# Mutational analysis of an antibody Fv against ThiS

The target is the thiamine biosynthesis protein ThiS from Capnocytophaga.

Target sequence (residues cited without a prefix): MEITINNQSVHFEKQPLLEELVLSFTSGKINGIAVALNGKVIAKEQWTATLVNTSDNVLIITATQGG

Starting Fv (chains H: and L:, each numbered sequentially): VH: QVQLPESGPRLVKPSETLSLTCSVSGESINGRLTGWTWIRQHPGKGLEWIGNIYRIGMILYSPSLKTRLTISIDTSKNQFYLRLNSATAADTAVYYCARLSYKKLGGDYDGEAIDVWGQGTTVTVSS VL: DIVMTQSPLSLPVTPGEPASISCRSSQSYNDYGGPLDPDWYLQKPGQSPQLLIYLTSTRASGVPDRFSGSGSGTYFTLKISRVEAEDVGVYYCMQNDLTLYTFGQGTKVEIK

Here is the predicted structure of the unmutated complex.
């Protein structure tokens, strides 16, 4: 299945829950991260209950950016 | 007890493909929130990261190797693989496979670490 | 890309001495704008690397408390309060980021 994460197309063999996708993409560094799925922010408490589907658009943003 | 033996040809000719297998034992490669990684060490040199594959099939490649590199996983055999095309003498190294585990701090995930390493296998690229 | 630079590259020690190894990064933030949190690995002679410290300061399971990690920003330190003969080997710091895992060059600790 193919999904977009931060404007990059990413292939997955198995349909992930949002938590697993975010952990894999961020190498487990989730403090200070906000996640939007198809333009809607998903609260951290809901990541374990949110499935990601083919062609979904995931945006992972930090609260602190820049140097 | 998790073990990660590496296997494959010890001698590879220049321009040929370097191919290695990591056989995971003591744990399912398809279980829980884990990732799998390849790392190499050139003679007399330090460690160099090659790439990661996660059980959901997401793959990260070292930018310096990306154009020649394929990492894959076979959950039915409990193995993951390294292929490096167009090998040169500069690819001579000890190759390690290893496990990535997510780490918690204060109840939340706050990173990952390479916590189980294979014994390493030496690959020489020479005519 | 983040570059990790270790110092010193060679560290001869006497057993019972303290030892300190530094790791300096080329920037203070990762791809998500957060702080760096390097790991430390030890490769004993003839062995595979092993995890010592992760997330800057957390000791891995089974690592003696004479090992400690600290630091922030661009400067990180591994300290051994009293070096033992079994501590010889090459120490590596490592920082991972979205697309790159970067090891320092290694610091060889040996008995003088």
């Amino acid at each position: 299945m193919e999904i977009t994460i931060n404007n990059q197309s990413v292939h997955f063999e198995k349909q992930p829950l949002l938590e697993e996708l975010v952990l894999s993409f961020t190498s487990g560094k989730i403090n200070g991260i906000a996640v939007a799925l198809n333009g809607k922010v998903i609260a951290k408490e809901q990541w374990t209950a949110t499935l990601v589907n083919t062609s979904d658009n995931v945006l992972i943003i930090t609260a602190t950016q820049g140097g | 007890q998790v073990q990660l033996p590496e296997s494959g040809p010890r001698l590879v000719k220049p321009s040929e493909t370097l191919s290695l297998t990591c056989s995971v034992s003591g744990e399912s490669i398809n279980g829980r929130l884990t990732g799998w990684t390849w790392i190499r060490q050139h003679p007399g040199k330090g460690l160099e990261w090659i790439g990661n594959i996660y059980r959901i099939g997401m793959i990260l490649y070292s930018p310096s190797l990306k154009t020649r590199l394929t990492i894959s996983i076979d959950t039915s055999k409990n193995q993951f693989y390294l292929r490096l095309n167009s090998a040169t003498a500069a690819d001579t190294a000890v190759y390690y496979c290893a496990r990535l585990s997510y780490k918690k701090l204060g109840g939340d995930y706050d990173g990952e670490a390479i916590d189980v390493w294979g014994q390493g296998t030496t690959v020489t690229v020479s005519s | 890309d983040i570059v990790m630079t270790q110092s010193p590259l060679s560290l001869p020690v006497t057993p019972g001495e303290p030892a300190s190894i530094s790791c300096r990064s080329s920037q203070s933030y990762n791809d998500y704008g957060g702080p760096l949190d390097p790991d430390w690995y030890l490769q004993k002679p003839g062995q595979s690397p092993q995890l010592l410290i992760y997330l800057t300061s957390t000791r891995a399971s089974g690592v003696p408390d004479r090992f400690s990690g600290s630091g922030s920003g661009t400067y990180f330190t591994l300290k051994i309060s009293r070096v033992e003969a079994e501590d010889v080997g090459v120490y590596y710091c490592m920082q991972n980021d979205l697309t790159l895992y970067t090891f320092g060059q290694g610091t060889k600790v040996e008995i003088k």

All structures and binding outcomes described here are computational predictions, and none comes from an assay.

## Heavy-chain loops around L23 and S24

The first trial, H:Y102F+H:Y109G, is predicted to be deleterious relative to the starting design, which serves as the baseline. In CDR-H3, H:Y102 lies against L23, S27 and G28 and hydrogen-bonds to S24, while H:Y109 covers L23 and I30. The variant cannot be placed reliably on the target. Glycine removes a large side chain and may loosen the loop, but the two effects cannot be separated.

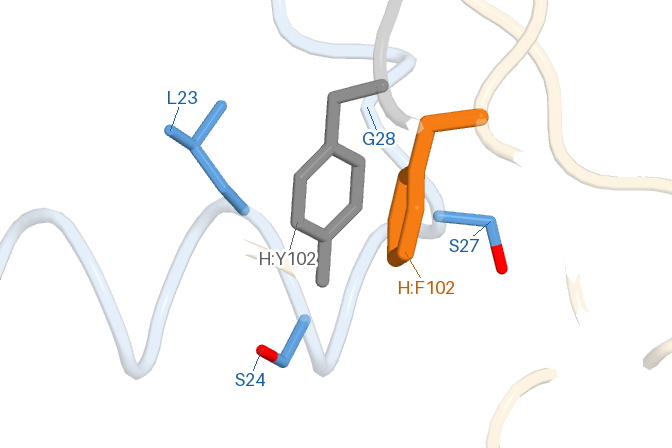
H:Y102F near L23, S24, S27 and G28, with the old side chain gray, the new one orange and target residues blue. Here and below, any dashes link polar atoms that lie close in one sampled model; the description keeps to bonds found in a majority of the models.

In CDR-H2, H:Y54G+H:R55I weakens predicted binding. The pair removes a ring resting on S24 and an arginine that forms a salt bridge with E20, albeit close to the like-charged K14. Either loss could matter, and the new pose is too uncertain to interpret.

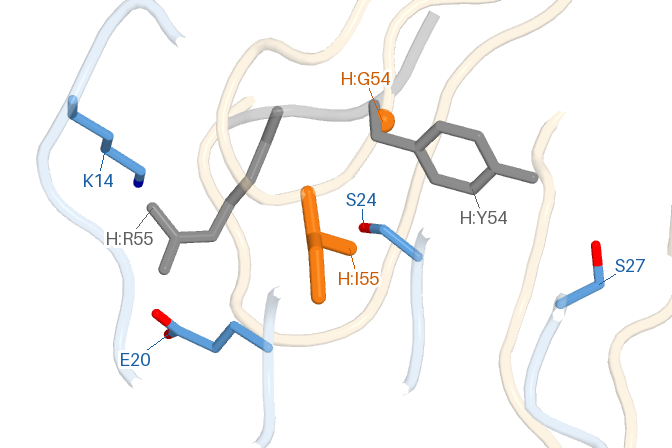
H:Y54G and H:R55I with K14, E20, S24 and S27.

H:Y102T+L:G33H also ranks lower, again without a dependable pose. Threonine probably cannot span the surface that tyrosine covers, and histidine adds bulk where L:G33 only grazes Q65.

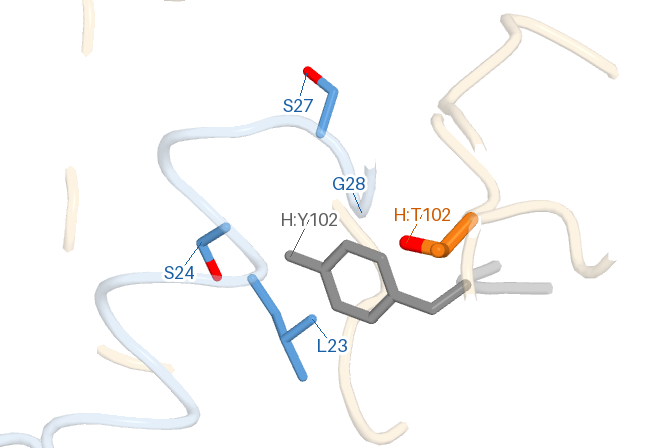
H:Y102T beside L23, S24, S27 and G28.

## Aromatic contacts from both chains

With H:Y102F+H:D108E+L:Y32F, predicted affinity increases, and this variant becomes the baseline. H:F102 retains the ring's contacts without hydrogen-bonding to S24, so the hydroxyl appears dispensable and H:Y109G becomes the likelier liability in the first trial. H:E108 preserves the salt bridge to K44. L:F32 gives up a hydrogen bond to the F25 backbone but nestles among F25, T26 and I60, a largely nonpolar setting suited to phenylalanine, and its backbone bonds to T62. No single mutation can be credited.

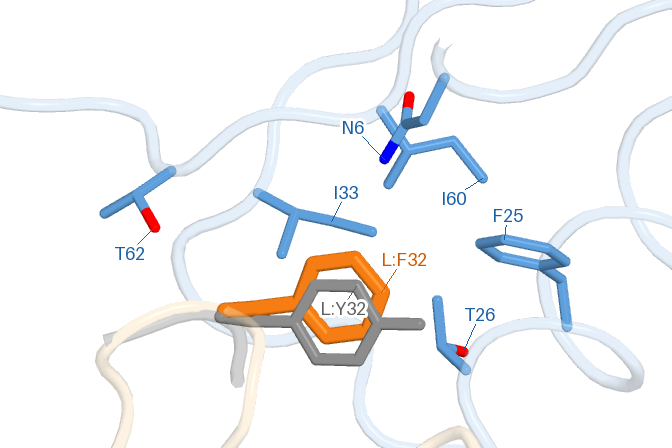
L:Y32F among F25, T26, I33, I60 and T62.

H:R55H+H:M58F is predicted to boost binding and is carried forward. Histidine replaces the E20 salt bridge with a hydrogen bond, plausibly easing repulsion from K14. H:F58 keeps methionine's contacts with F12, S24 and F25 and extends to V10, filling out a hydrophobic cluster. Elsewhere, L:N96 gains a hydrogen bond to S27 and H:L33 loses contact with E20.

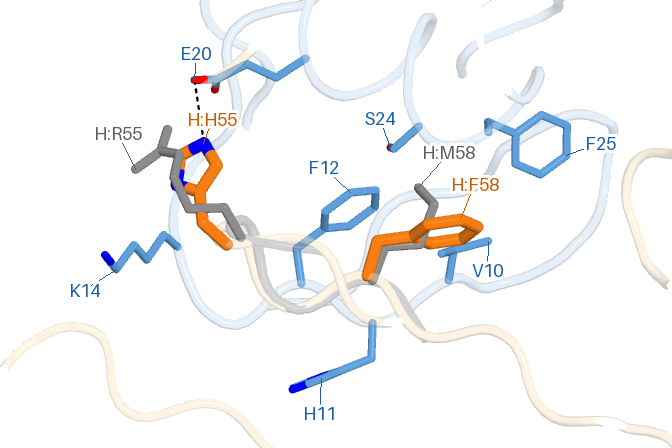
H:R55H and H:M58F with V10, F12, K14, E20, S24 and F25.

## Backbone pairing and neighboring side chains

For H:G57Y+H:E112H, predicted affinity decreases sharply. H:H112 meets S27 much as glutamate does, although the negative charge is gone. H:Y57 leans on E13, where glycine makes only marginal contact, and the adjacent H:I56 loses its backbone hydrogen bonds to E13 and K14. The added bulk may disrupt this pairing.

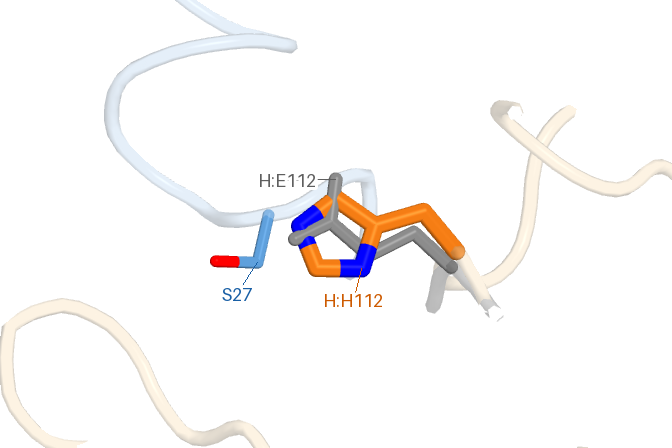
H:E112H beside S27.

H:F102V+H:G111V is predicted to be strongly deleterious. H:V102 makes no lasting contact with the ring's former partners. H:V111 touches K29 but forfeits glycine's backbone bond to G28; the H:D110 bond to G28 and the H:E108 salt bridge also disappear. A branched side chain may be incompatible with this close approach of backbones.

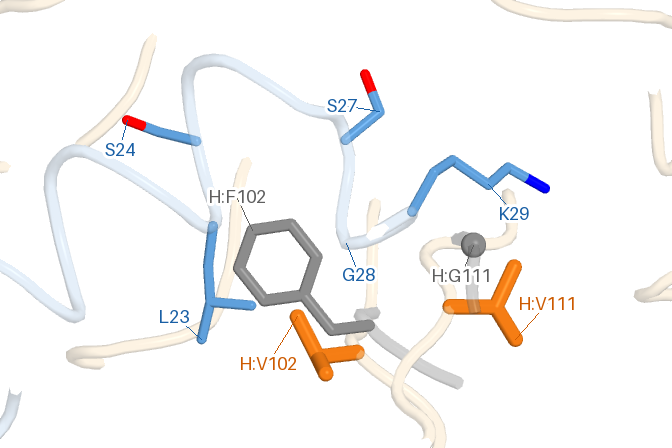
H:F102V and H:G111V near L23, S24, S27, G28 and K29.

The combination H:F58H+H:Y109L+L:Y101S ranks below the baseline. The more polar H:H58 hydrogen-bonds to S24 but no longer reaches V10. H:L109 keeps L23 while losing both side-chain and backbone contact with I30, and L:S101 seems too short to reproduce tyrosine's bond to S27. Further links to G28, S27 and K44 lapse, and new contacts with K14 and I33 apparently do not compensate.

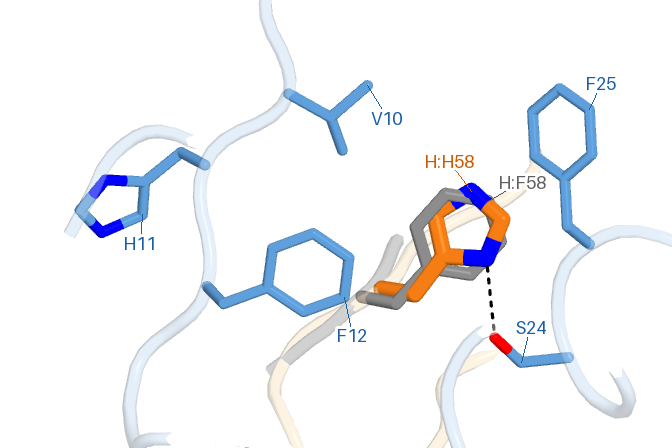
H:F58H with V10, F12, S24 and F25.

Predicted binding is much weaker with H:G57F+H:E108D+H:Y109F. H:D108 retains the K44 salt bridge but not the contact with N31, and H:F109 still covers L23 and I30 but loses the backbone bond to I30. H:F57 rests against E13 and K14 as H:I56 again loses its backbone bonds to them, reinforcing the inference that a ring fits poorly here.

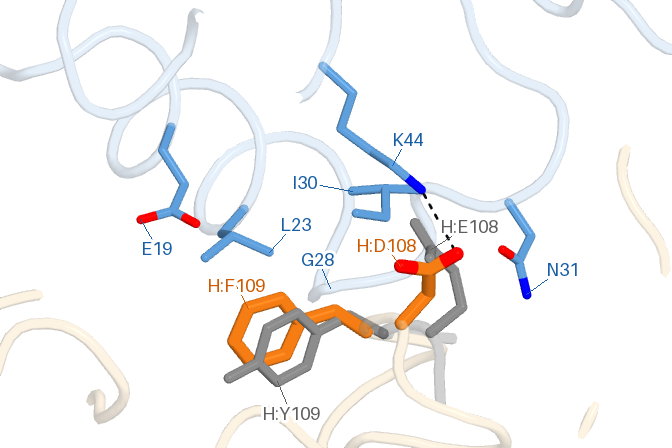
H:E108D and H:Y109F near L23, I30, N31 and K44.

## Side-chain size and polarity at the hydrophobic patches

H:I56T+H:F58W+H:F102E is predicted to diminish binding greatly. No trustworthy pose emerges, so any explanation rests on chemistry. Threonine offers less nonpolar surface than isoleucine presents to F12, P16 and E20, tryptophan may crowd the F12 and F25 cluster, and glutamate places a charge beside L23.

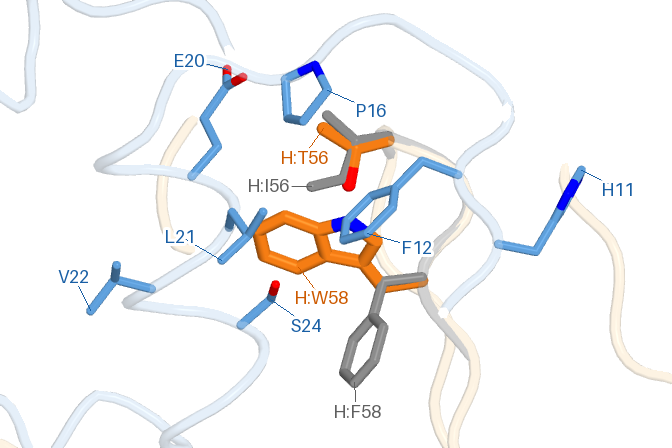
H:I56T and H:F58W, laid onto the baseline pose, near F12, P16, E20 and S24.

The trial of H:Y109I+L:F32V yields a decrease in predicted affinity. H:I109 contacts L23 and G28 but abandons I30, while the smaller L:V32 keeps I60 and adds backbone pairing with T62 but loses T26. H:D110 trades its G28 bond for one to N31, and contacts with P16 and F25 fade. The aliphatic replacements seem to cover these surfaces less well than rings.

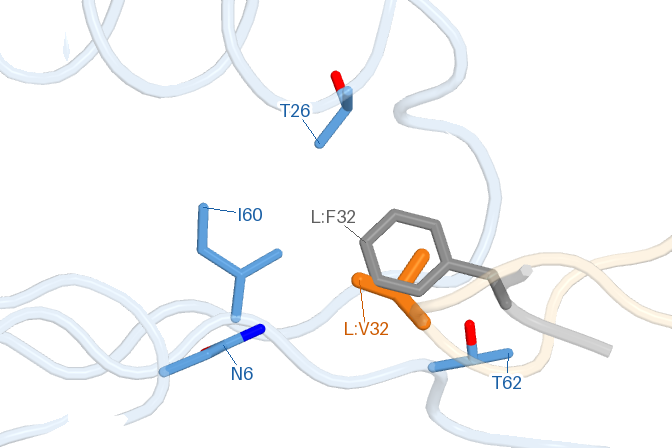
L:F32V with T26, I60 and T62.

H:F102W+H:Y109I+L:L98Y ranks far lower than the baseline. H:W102 bonds to the L23 backbone but loses S27, H:I109 again misses I30, and L:Y98 contacts T26 and K29 instead of F25. H:D110 also loses its bond to G28. The larger rings may displace their loops, although the contacts do not identify a single cause.

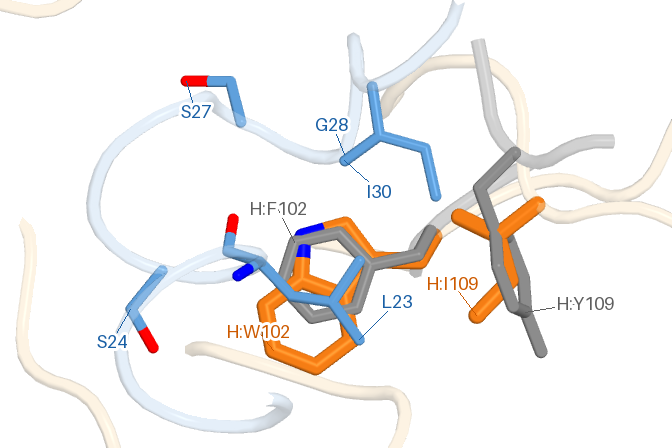
H:F102W and H:Y109I near L23, S24, S27, G28 and I30.

## Charged residues and nearby loop positions

H:L33Y+L:N96D is predicted to be beneficial and becomes the baseline. Whereas leucine only brushes L23, H:Y33 lies against L23 and E19 and hydrogen-bonds to the latter. L:D96 keeps the S27 bond and adds a salt bridge to K29. Both plausibly contribute by adding contacts while preserving existing ones. Nearby, H:H55 gains a bond to K14, L:L98 shifts from F25 to K29, and L:F32 loses its bond to T62.

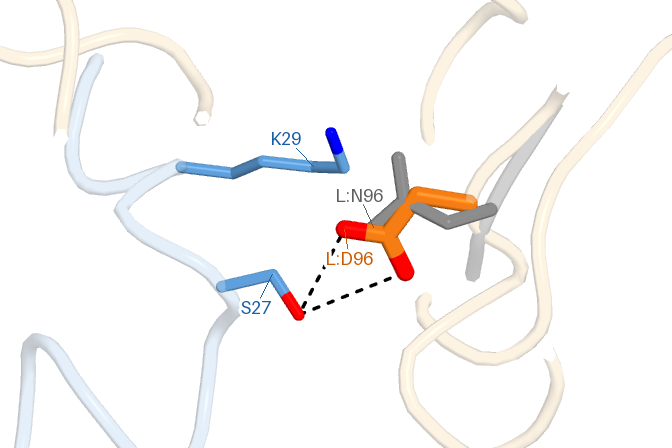
L:N96D with S27 and K29.

H:F58L+H:F102D causes a large fall in predicted affinity. H:L58 retains F12 and S24 but not V10 or F25, and H:D102 scarcely reaches L23 and G28. Hydrogen bonds from H:H55 to E20 and from H:Y109 to I30 are also lost. Removing both rings probably leaves the hydrophobic surfaces poorly covered.

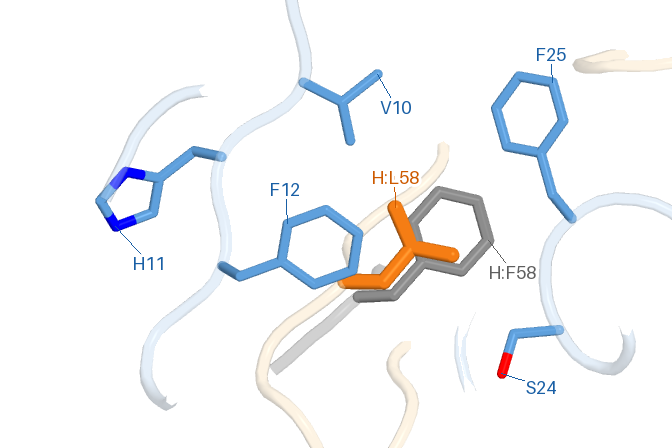
H:F58L near V10, F12, S24 and F25.

With H:G57Y+L:N30D, predicted binding is weaker. L:D30 turns a marginal contact with K29 into a salt bridge, and bonds to N31, S27 and K29 appear elsewhere. However, H:Y57 presses against E13 and K14, while H:H55 and H:I56 lose their bonds to K14. This recurring disturbance suggests that the ring outweighs any electrostatic gain.

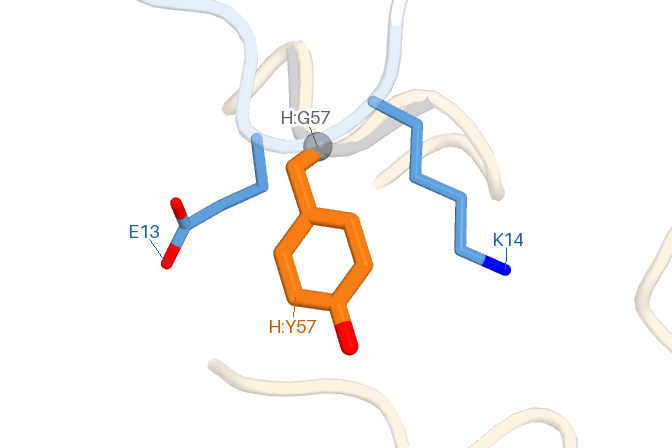
H:G57Y beside E13 and K14.

## The interface as a whole

The best design carries H:L33Y+H:R55H+H:M58F+H:Y102F+H:D108E+L:Y32F+L:N96D. It ranks far higher than the start, and its interface is predicted with confidence.

Final sequence: VH: QVQLPESGPRLVKPSETLSLTCSVSGESINGRYTGWTWIRQHPGKGLEWIGNIYHIGFILYSPSLKTRLTISIDTSKNQFYLRLNSATAADTAVYYCARLSFKKLGGEYDGEAIDVWGQGTTVTVSS VL: DIVMTQSPLSLPVTPGEPASISCRSSQSYNDFGGPLDPDWYLQKPGQSPQLLIYLTSTRASGVPDRFSGSGSGTYFTLKISRVEAEDVGVYYCMQDDLTLYTFGQGTKVEIK

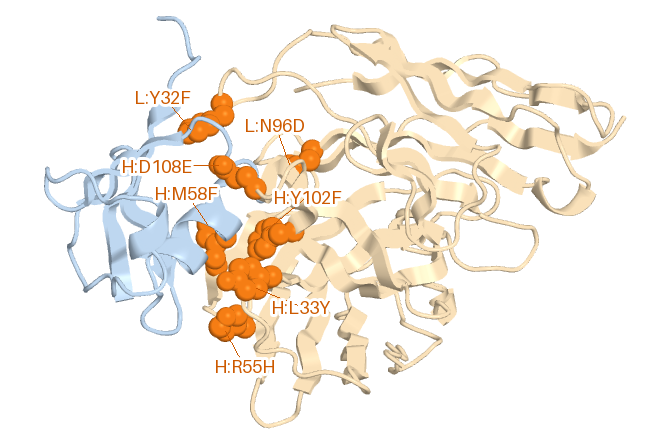
The final complex, with the target pale blue, the binder pale orange and side chains that differ from the start as orange spheres.

Because every trial combines mutations, preferences at single positions remain inferences. The predictions favor aromatic rings on the target's nonpolar surfaces: phenylalanine at H:58 against V10, F12 and F25, at H:102 against L23, S27 and G28, and at L:32 against I33 and I60, with tyrosine at H:109 over L23 and I30. Around these, they favor complementary polar groups: H:Y33 for E19, H:H55 between K14 and E20, H:R32 for E20, H:E108 for K44, L:D37 and L:D96 for K29, and L:Y101 for S27.

They also favor preserving the backbone pairing of H:I56 with E13 and K14, and of CDR-H3 with S27, G28 and I30, which argues for glycine at H:57 and H:111. The substitutions to avoid, as modelled, are rings at H:57, small or acidic residues at H:102, nonaromatic residues at H:109, and tryptophan at H:58 or H:102, all of which occur only in lower-ranking variants.